A glutamate set in a loop, directly beside a phenylalanine, marks the site considered here on a SnoaL-like domain-containing protein from Flavobacteriales. The site also takes in a lysine-rich helical stretch and strands bearing acidic and hydrophobic side chains. The binder is a nanobody. All structures and outcomes are computed predictions, untested by experiment.

Target sequence: MNLPVIILELLKAQADFDSKAYSECFSDTALVYDENEIHKGPDEIMKWNEKTNKMYQTQLEVLEFATSNTTNILTTKGTGTFEGSPIVLKYHFELKDGKINSLKITA

Starting nanobody: QVQLVESGGGLVQPGGRLRLSCAASGFTFSRRVMQWYRQSPGTERELVAAINAAGSATDYGDSVKGRFTISRDNAKTTVYLEMNSLKPEDTATYYCSAKSLFTEYWGRGTQVTVSS

Computed backbone of the complex, before any changes:
Amino acid sequence: MNLPVIILELLKAQADFDSKAYSECFSDTALVYDENEIHKGPDEIMKWNEKTNKMYQTQLEVLEFATSNTTNILTTKGTGTFEGSPIVLKYHFELKDGKINSLKITA
Amino acid sequence: QVQLVESGGGLVQPGGRLRLSCAASGFTFSRRVMQWYRQSPGTERELVAAINAAGSATDYGDSVKGRFTISRDNAKTTVYLEMNSLKPEDTATYYCSAKSLFTEYWGRGTQVTVSS
């Protein structure tokens, strides 16, 4: 398995529910697209992650990682307190200078 | 069919109190995050409060922390918003929302007006 270091750091932060560490994985101009919302920059991303951790307590199991050109797709099994758990979640990353510049989460 | 029906809105003086209720039916209430949003004319909806399915964790918008309390009663399929120390800035339509990943249901809203 060959995951970029920054994605490994993100997964560790999520497993620890550490929203500060989670947000530090993102560039200053990063965008997170989740559930028809857009979160801009580390401060908004941290607040979003804090809320979703409180609401859902999502744990991720890595199933697959695929790269092509600028697209990095991490396929996970997400388990949490949400209706429909467990669910397959796809994390679509764009990476820039060793940071996450864009993240879109889809089912 | 899904229904979310808000009640308890009205006109209140600054410093006053109100309690909003949202009665839910047509879905598994105990498995959804419940939220209150509000919107004034010319503004975007803003999150007021959220409570997880079990009722064990809550989150609040910065402008209402310490003044508003969200709670839920899963046996009655109802979510509440206790609003204390109301300010004119709290004047808005308040909407109940039931949320899971990628799905969200909305109520029609109830008006709260804080004015002398």

Numbering runs sequentially along each chain and follows no antibody scheme. Each design is made from, and compared with, the best so far, called the reference.

The first design carries N52L in CDR2, where Asn52 rests against the target's Met55. It comes out far behind in the prediction. No reliable binding arrangement emerges, so although leucine might seem a natural partner for methionine, the contacts offer no explanation.

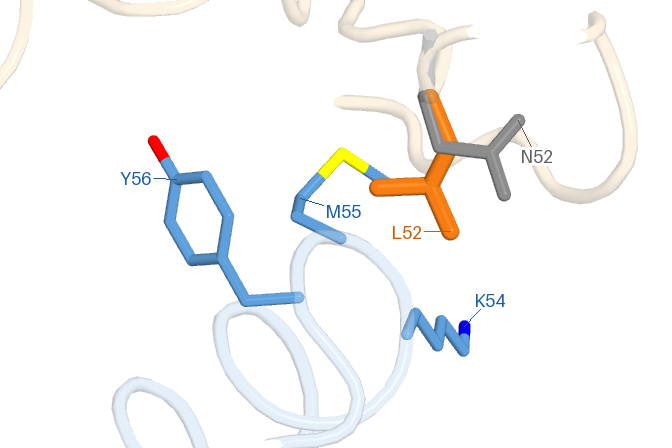
N52L, overlaid on the reference pose near target Lys54, Met55 and Tyr56, with the old side chain gray, the new one orange and target residues blue. Dashes in these pictures mark polar contacts in a single prediction; the discussion ignores those that don't recur across predictions.

The next design pairs A50S, at a CDR2 alanine touching target Met55, with S100R, at a CDR3 serine hydrogen-bonded to the backbone of target Glu83. It falls far behind the reference. Its placement is uncertain; arginine may be too long for that close approach, but neither swap is tested alone.

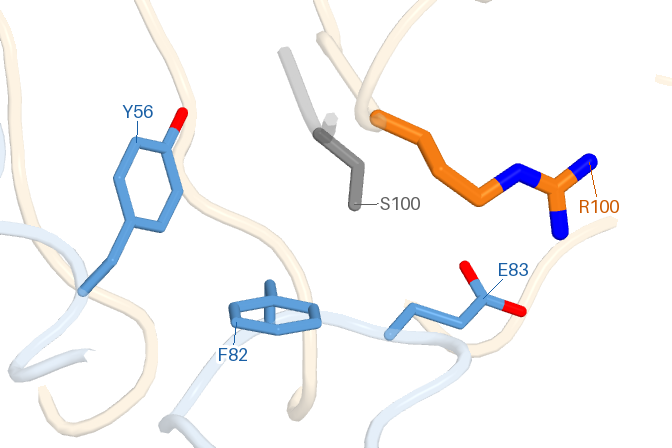
S100R beside target Tyr56, Phe82 and Glu83.

L101N replaces the CDR3 leucine that lies against the target's Tyr56 and Phe82. The prediction puts it far behind, without a dependable pose. A polar amide is probably a poor substitute for hydrocarbon against two aromatic rings.

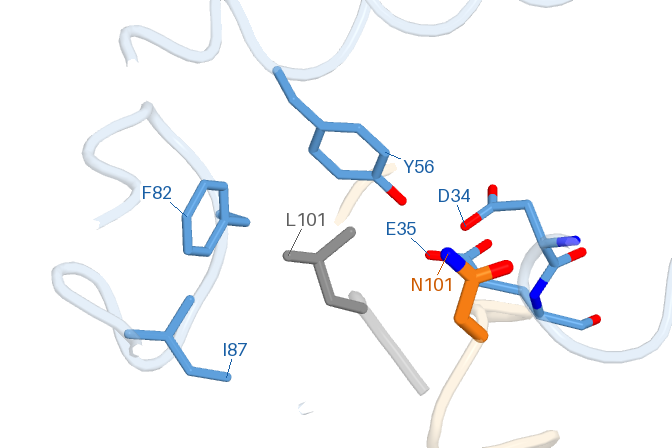
L101N, overlaid on the reference pose near target Tyr56, Phe82 and Ile87.

In CDR1, R31H exchanges an arginine that leans on target Glu83. This design trails by a wide margin and cannot be placed with confidence. Histidine, shorter and mostly neutral, may complement the glutamate less well.

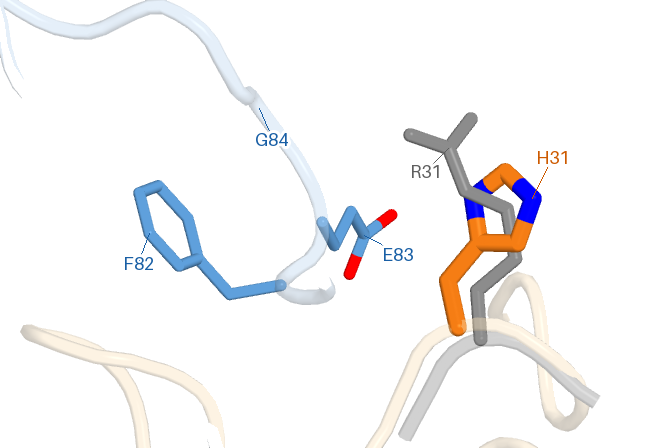
R31H beside target Phe82, Glu83 and Gly84.

L101G removes the side chain that meets target Tyr56 and Phe82. It comes out far behind, with no settled pose. Glycine presumably leaves the rings uncovered and may also loosen CDR3.

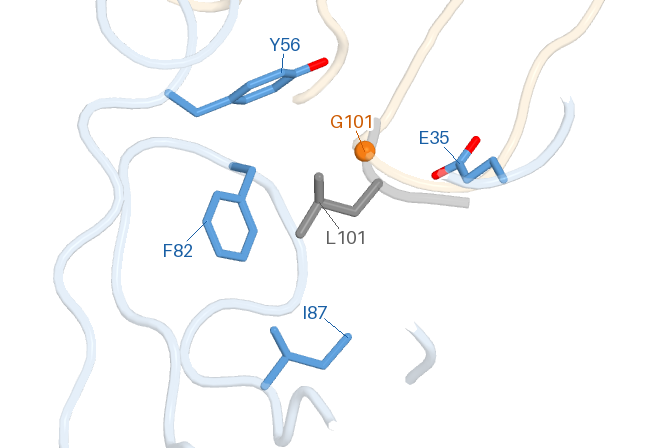
L101G near target Tyr56, Phe82 and Ile87.

K99I, at the CDR3 lysine that forms a salt bridge with target Glu35, is then combined with L101N at the aromatic contact. The pair comes out behind. The binding arrangement is again unresolved, plausibly because both a charge pair and a hydrophobic contact are given up.

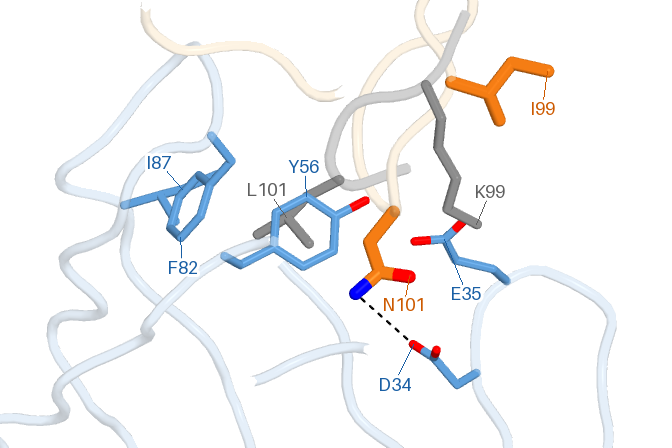
K99I and L101N near target Glu35, Tyr56 and Phe82.

F102Y adds a hydroxyl to the CDR3 ring that sits against target Glu35, Leu89, Thr106 and Ala107. The design comes out ahead and becomes the reference. Tyr102 hydrogen-bonds to target Asp34, makes a backbone hydrogen bond with Glu35, and touches Glu35, Ile87, Leu89 and Ala107. These new bonds appear to outweigh a loss elsewhere, as the binder's Gln35 and Leu47 both let go of target Lys51.

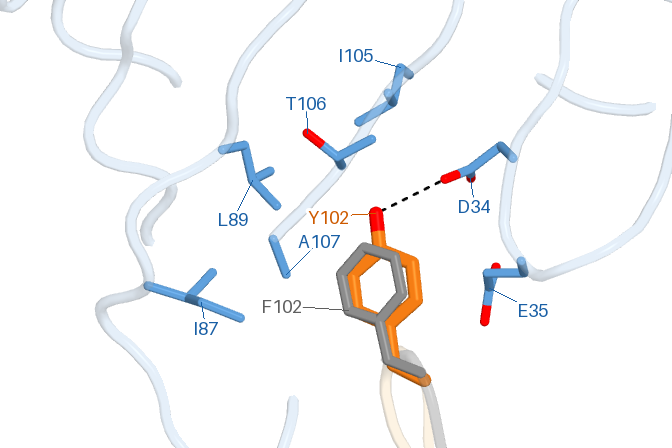
F102Y among target Asp34, Glu35, Ile87, Leu89 and Ala107.

R31L and S100F follow together. In the new reference, Arg31 touches target Glu83 and hydrogen-bonds to the backbone at Phe82 and Glu83, while Ser100 keeps its bond to the Glu83 backbone. The result lands far behind, with no trustworthy pose. Neither new side chain can form hydrogen bonds, which probably suits this loop poorly.

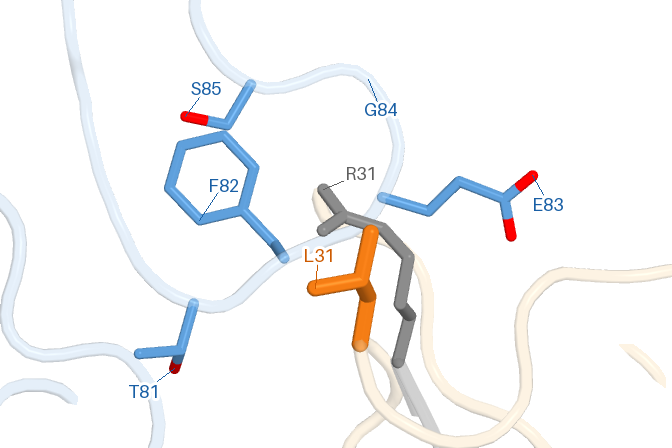
R31L beside the target loop from Thr81 to Ser85.

Another design joins K99R, at the salt bridge to target Glu35, with L101A, at the contact with Tyr56 and Phe82. In the prediction it is far behind, and its position is unclear. Since arginine keeps the charge, the shortened leucine is the likelier cause, though the swaps are not separated.

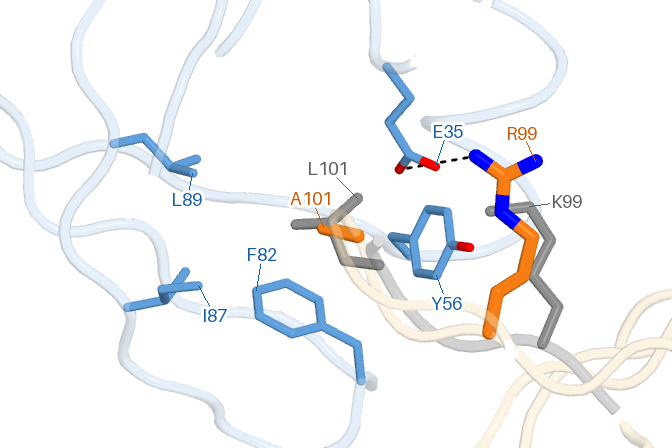
K99R and L101A near target Glu35, Tyr56 and Phe82.

R31S with S100R alters two residues that hydrogen-bond to the target backbone around Glu83. This combination finishes far behind and yields no reliable complex. An arginine at position 100 apparently cannot stand in for the one removed from position 31.

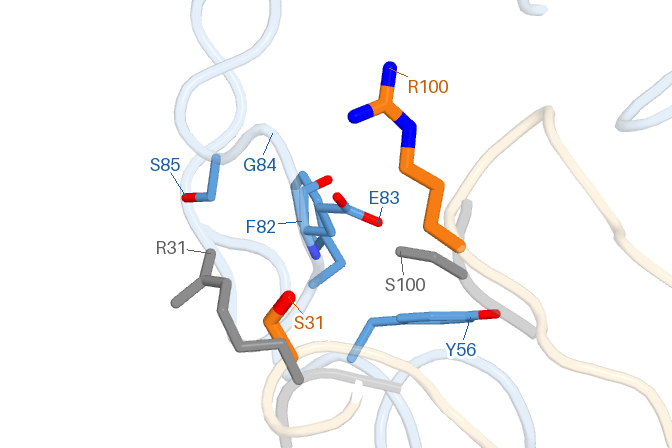
R31S and S100R around target Phe82, Glu83 and Gly84.

N52S changes the contact with target Met55, while Y102T replaces the ring that reaches Asp34, Glu35 and their hydrophobic neighbours. Together they come out far behind. The nanobody has no clear placement; threonine is probably too small to span the ring's surface, although N52S may contribute.

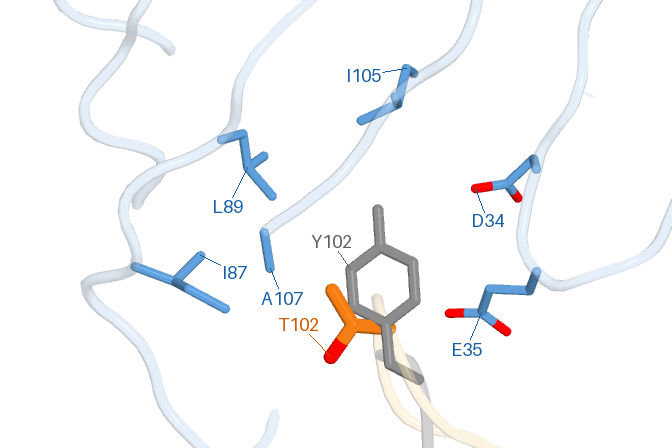
Y102T among target Asp34, Glu35, Ile87 and Leu89.

R31K puts lysine in place of the arginine bonded to the backbone of target Phe82 and Glu83. The prediction places it ahead, and the swap is carried forward. Lys31 only grazes target Thr81 and Glu83, but the binder's Gln35 and Leu47 regain their contacts with target Lys51. Lysine is the only replacement tried here that keeps a full positive charge, so charge may matter more than arginine's particular hydrogen bonds.

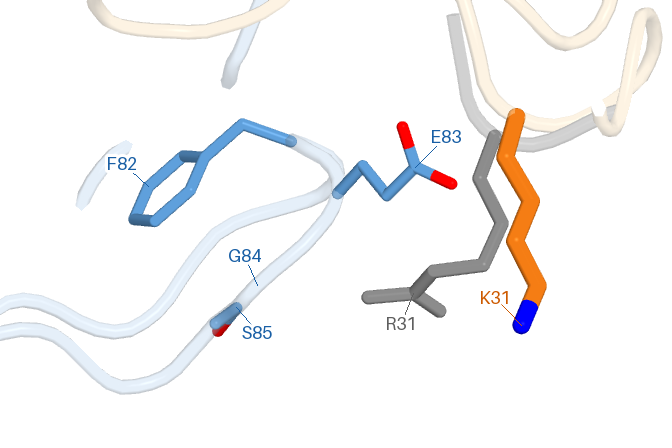
R31K beside target Phe82, Glu83, Gly84 and Ser85.

R32W replaces a CDR1 arginine salt-bridged to target Glu83, and S100N replaces the serine bonded to that residue's backbone. The pair moves ahead, giving a new reference. Both new residues lie against Glu83, with Trp32 hydrogen-bonding to it and Asn100 preserving the bond to its backbone. Leu101 gains a backbone hydrogen bond with target Tyr56 and a contact with Ile87, and Lys99 settles against Glu35. Tyr102, however, loses its backbone bond with Glu35 and its contacts with Ile87 and Leu89. Enclosing the glutamate while still offering it hydrogen bonds may explain the gain, which cannot be assigned to either swap alone.

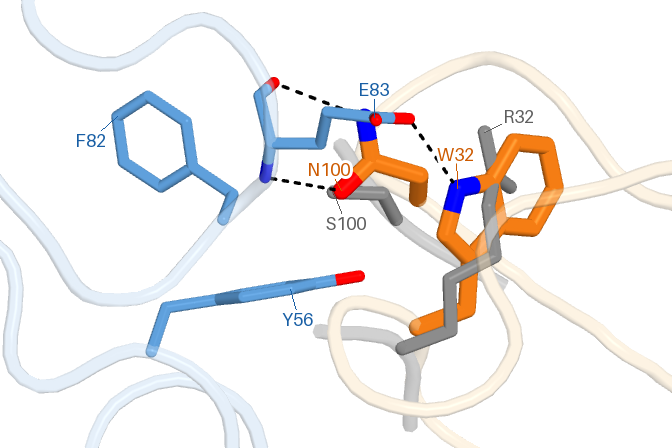
R32W and S100N near target Tyr56, Phe82 and Glu83.

I51Y enlarges a CDR2 residue that merely brushes target Met55, and K99R changes the lysine paired with Glu35. The design drops far behind, with an uncertain pose. Either larger side chain could disturb its own loop, but there are no contacts to settle the question.

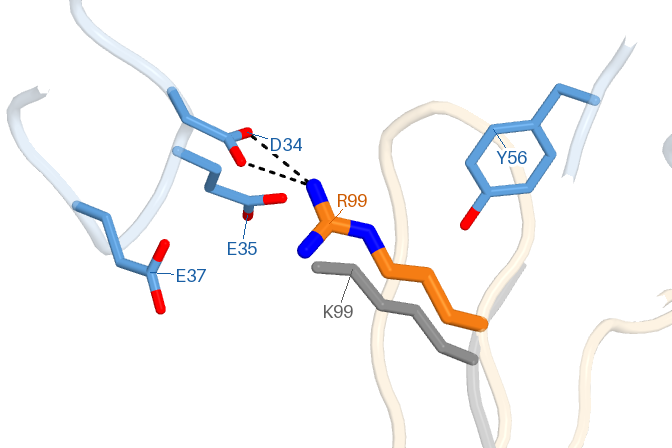
K99R near target Asp34, Glu35, Glu37 and Tyr56.

Y102D swaps out the tyrosine that hydrogen-bonds to target Asp34 and touches Glu35 and Ala107. It ends up far behind, and no dependable complex is predicted. The likely reason is that aspartate both gives up the ring and brings negative charge to two acidic residues.

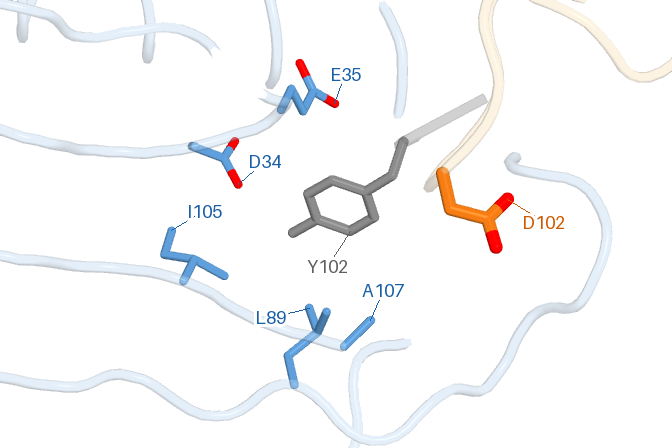
Y102D, overlaid on the reference pose near target Asp34, Glu35 and Ala107.

L47Q changes a framework leucine resting on target Lys51, and Y102F removes the hydroxyl from the tyrosine bonded to Asp34. This design comes out ahead, and both swaps are kept. Gln47 retains the contact with Lys51 and adds a hydrogen bond to it. Phe102 gives up the Asp34 bond but covers target Glu35, Leu89, Ile105, Thr106 and Ala107, while Lys99 no longer presses against Glu35. A polar partner for the lysine and broader ring contact could each help, so phenylalanine is not shown to be better than tyrosine on its own.

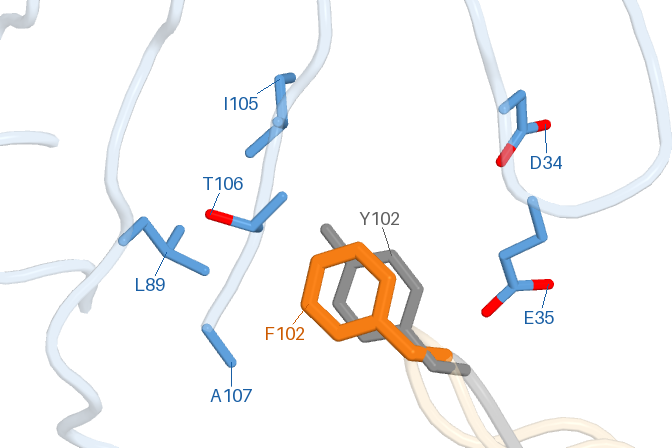
Y102F among target Glu35, Leu89, Ile105, Thr106 and Ala107.

T28H alters a CDR1 threonine that hydrogen-bonds to target Glu83. It comes out about level, and the reference stays. His28 keeps the bond and also lies against the glutamate, an extra contact that seems to add little.

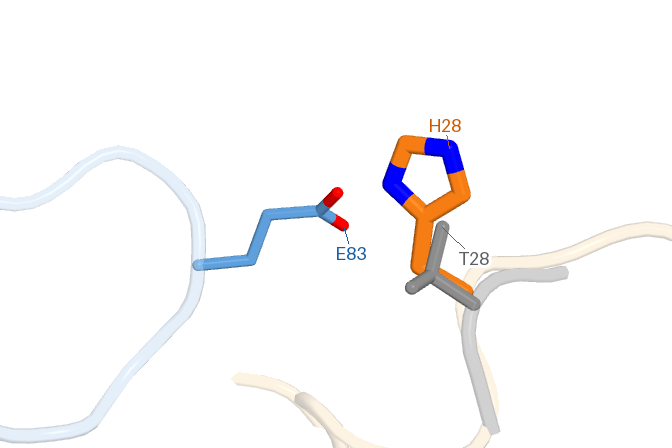
T28H beside target Glu83.

The best design overall is therefore the one produced by L47Q and Y102F. It differs from the start by R31K, R32W, L47Q and S100N, position 102 having returned to phenylalanine. It comes out far ahead of the starting nanobody, with a confidently predicted interface.

Final nanobody: QVQLVESGGGLVQPGGRLRLSCAASGFTFSKWVMQWYRQSPGTEREQVAAINAAGSATDYGDSVKGRFTISRDNAKTTVYLEMNSLKPEDTATYYCSAKNLFTEYWGRGTQVTVSS

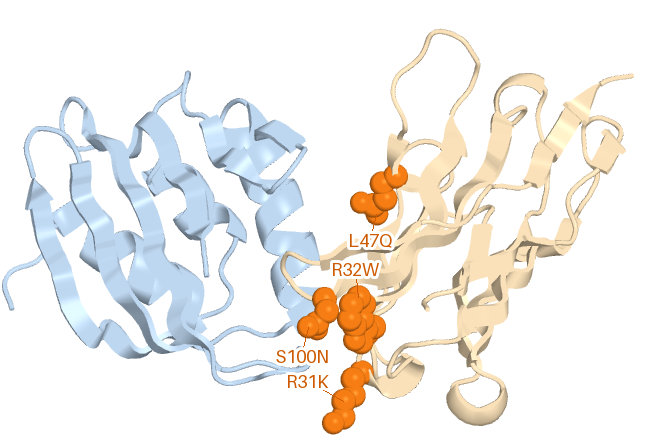
The final complex, with the target pale blue, the binder pale orange and the side chains that differ from the start as orange spheres.

The predictions favor a binder that engages three parts of this target. Around the target's Glu83, they favor hydrogen-bond donors that fit closely, here Thr28, Trp32 and Asn100, with a positive side chain at position 31. On the hydrophobic surface, they favor leucine at 101 against target Tyr56, Phe82 and Ile87, and an aromatic ring at 102 over the strands near Leu89. Along the helical stretch, the binder's Gln35 and Gln47 hydrogen-bond to Lys51, its Asp59 and Asp62 pair with Lys54 and Lys47, and its Val33, Ala50 and Asn52 surround Met55, although most of these positions are never varied.

The predictions disfavor small or polar residues at 101, aspartate at 102, histidine at 31 and leucine at 52. On the weaker evidence of paired swaps, they also argue against arginine or phenylalanine at 100, threonine at 102 and replacing the binder's Lys99.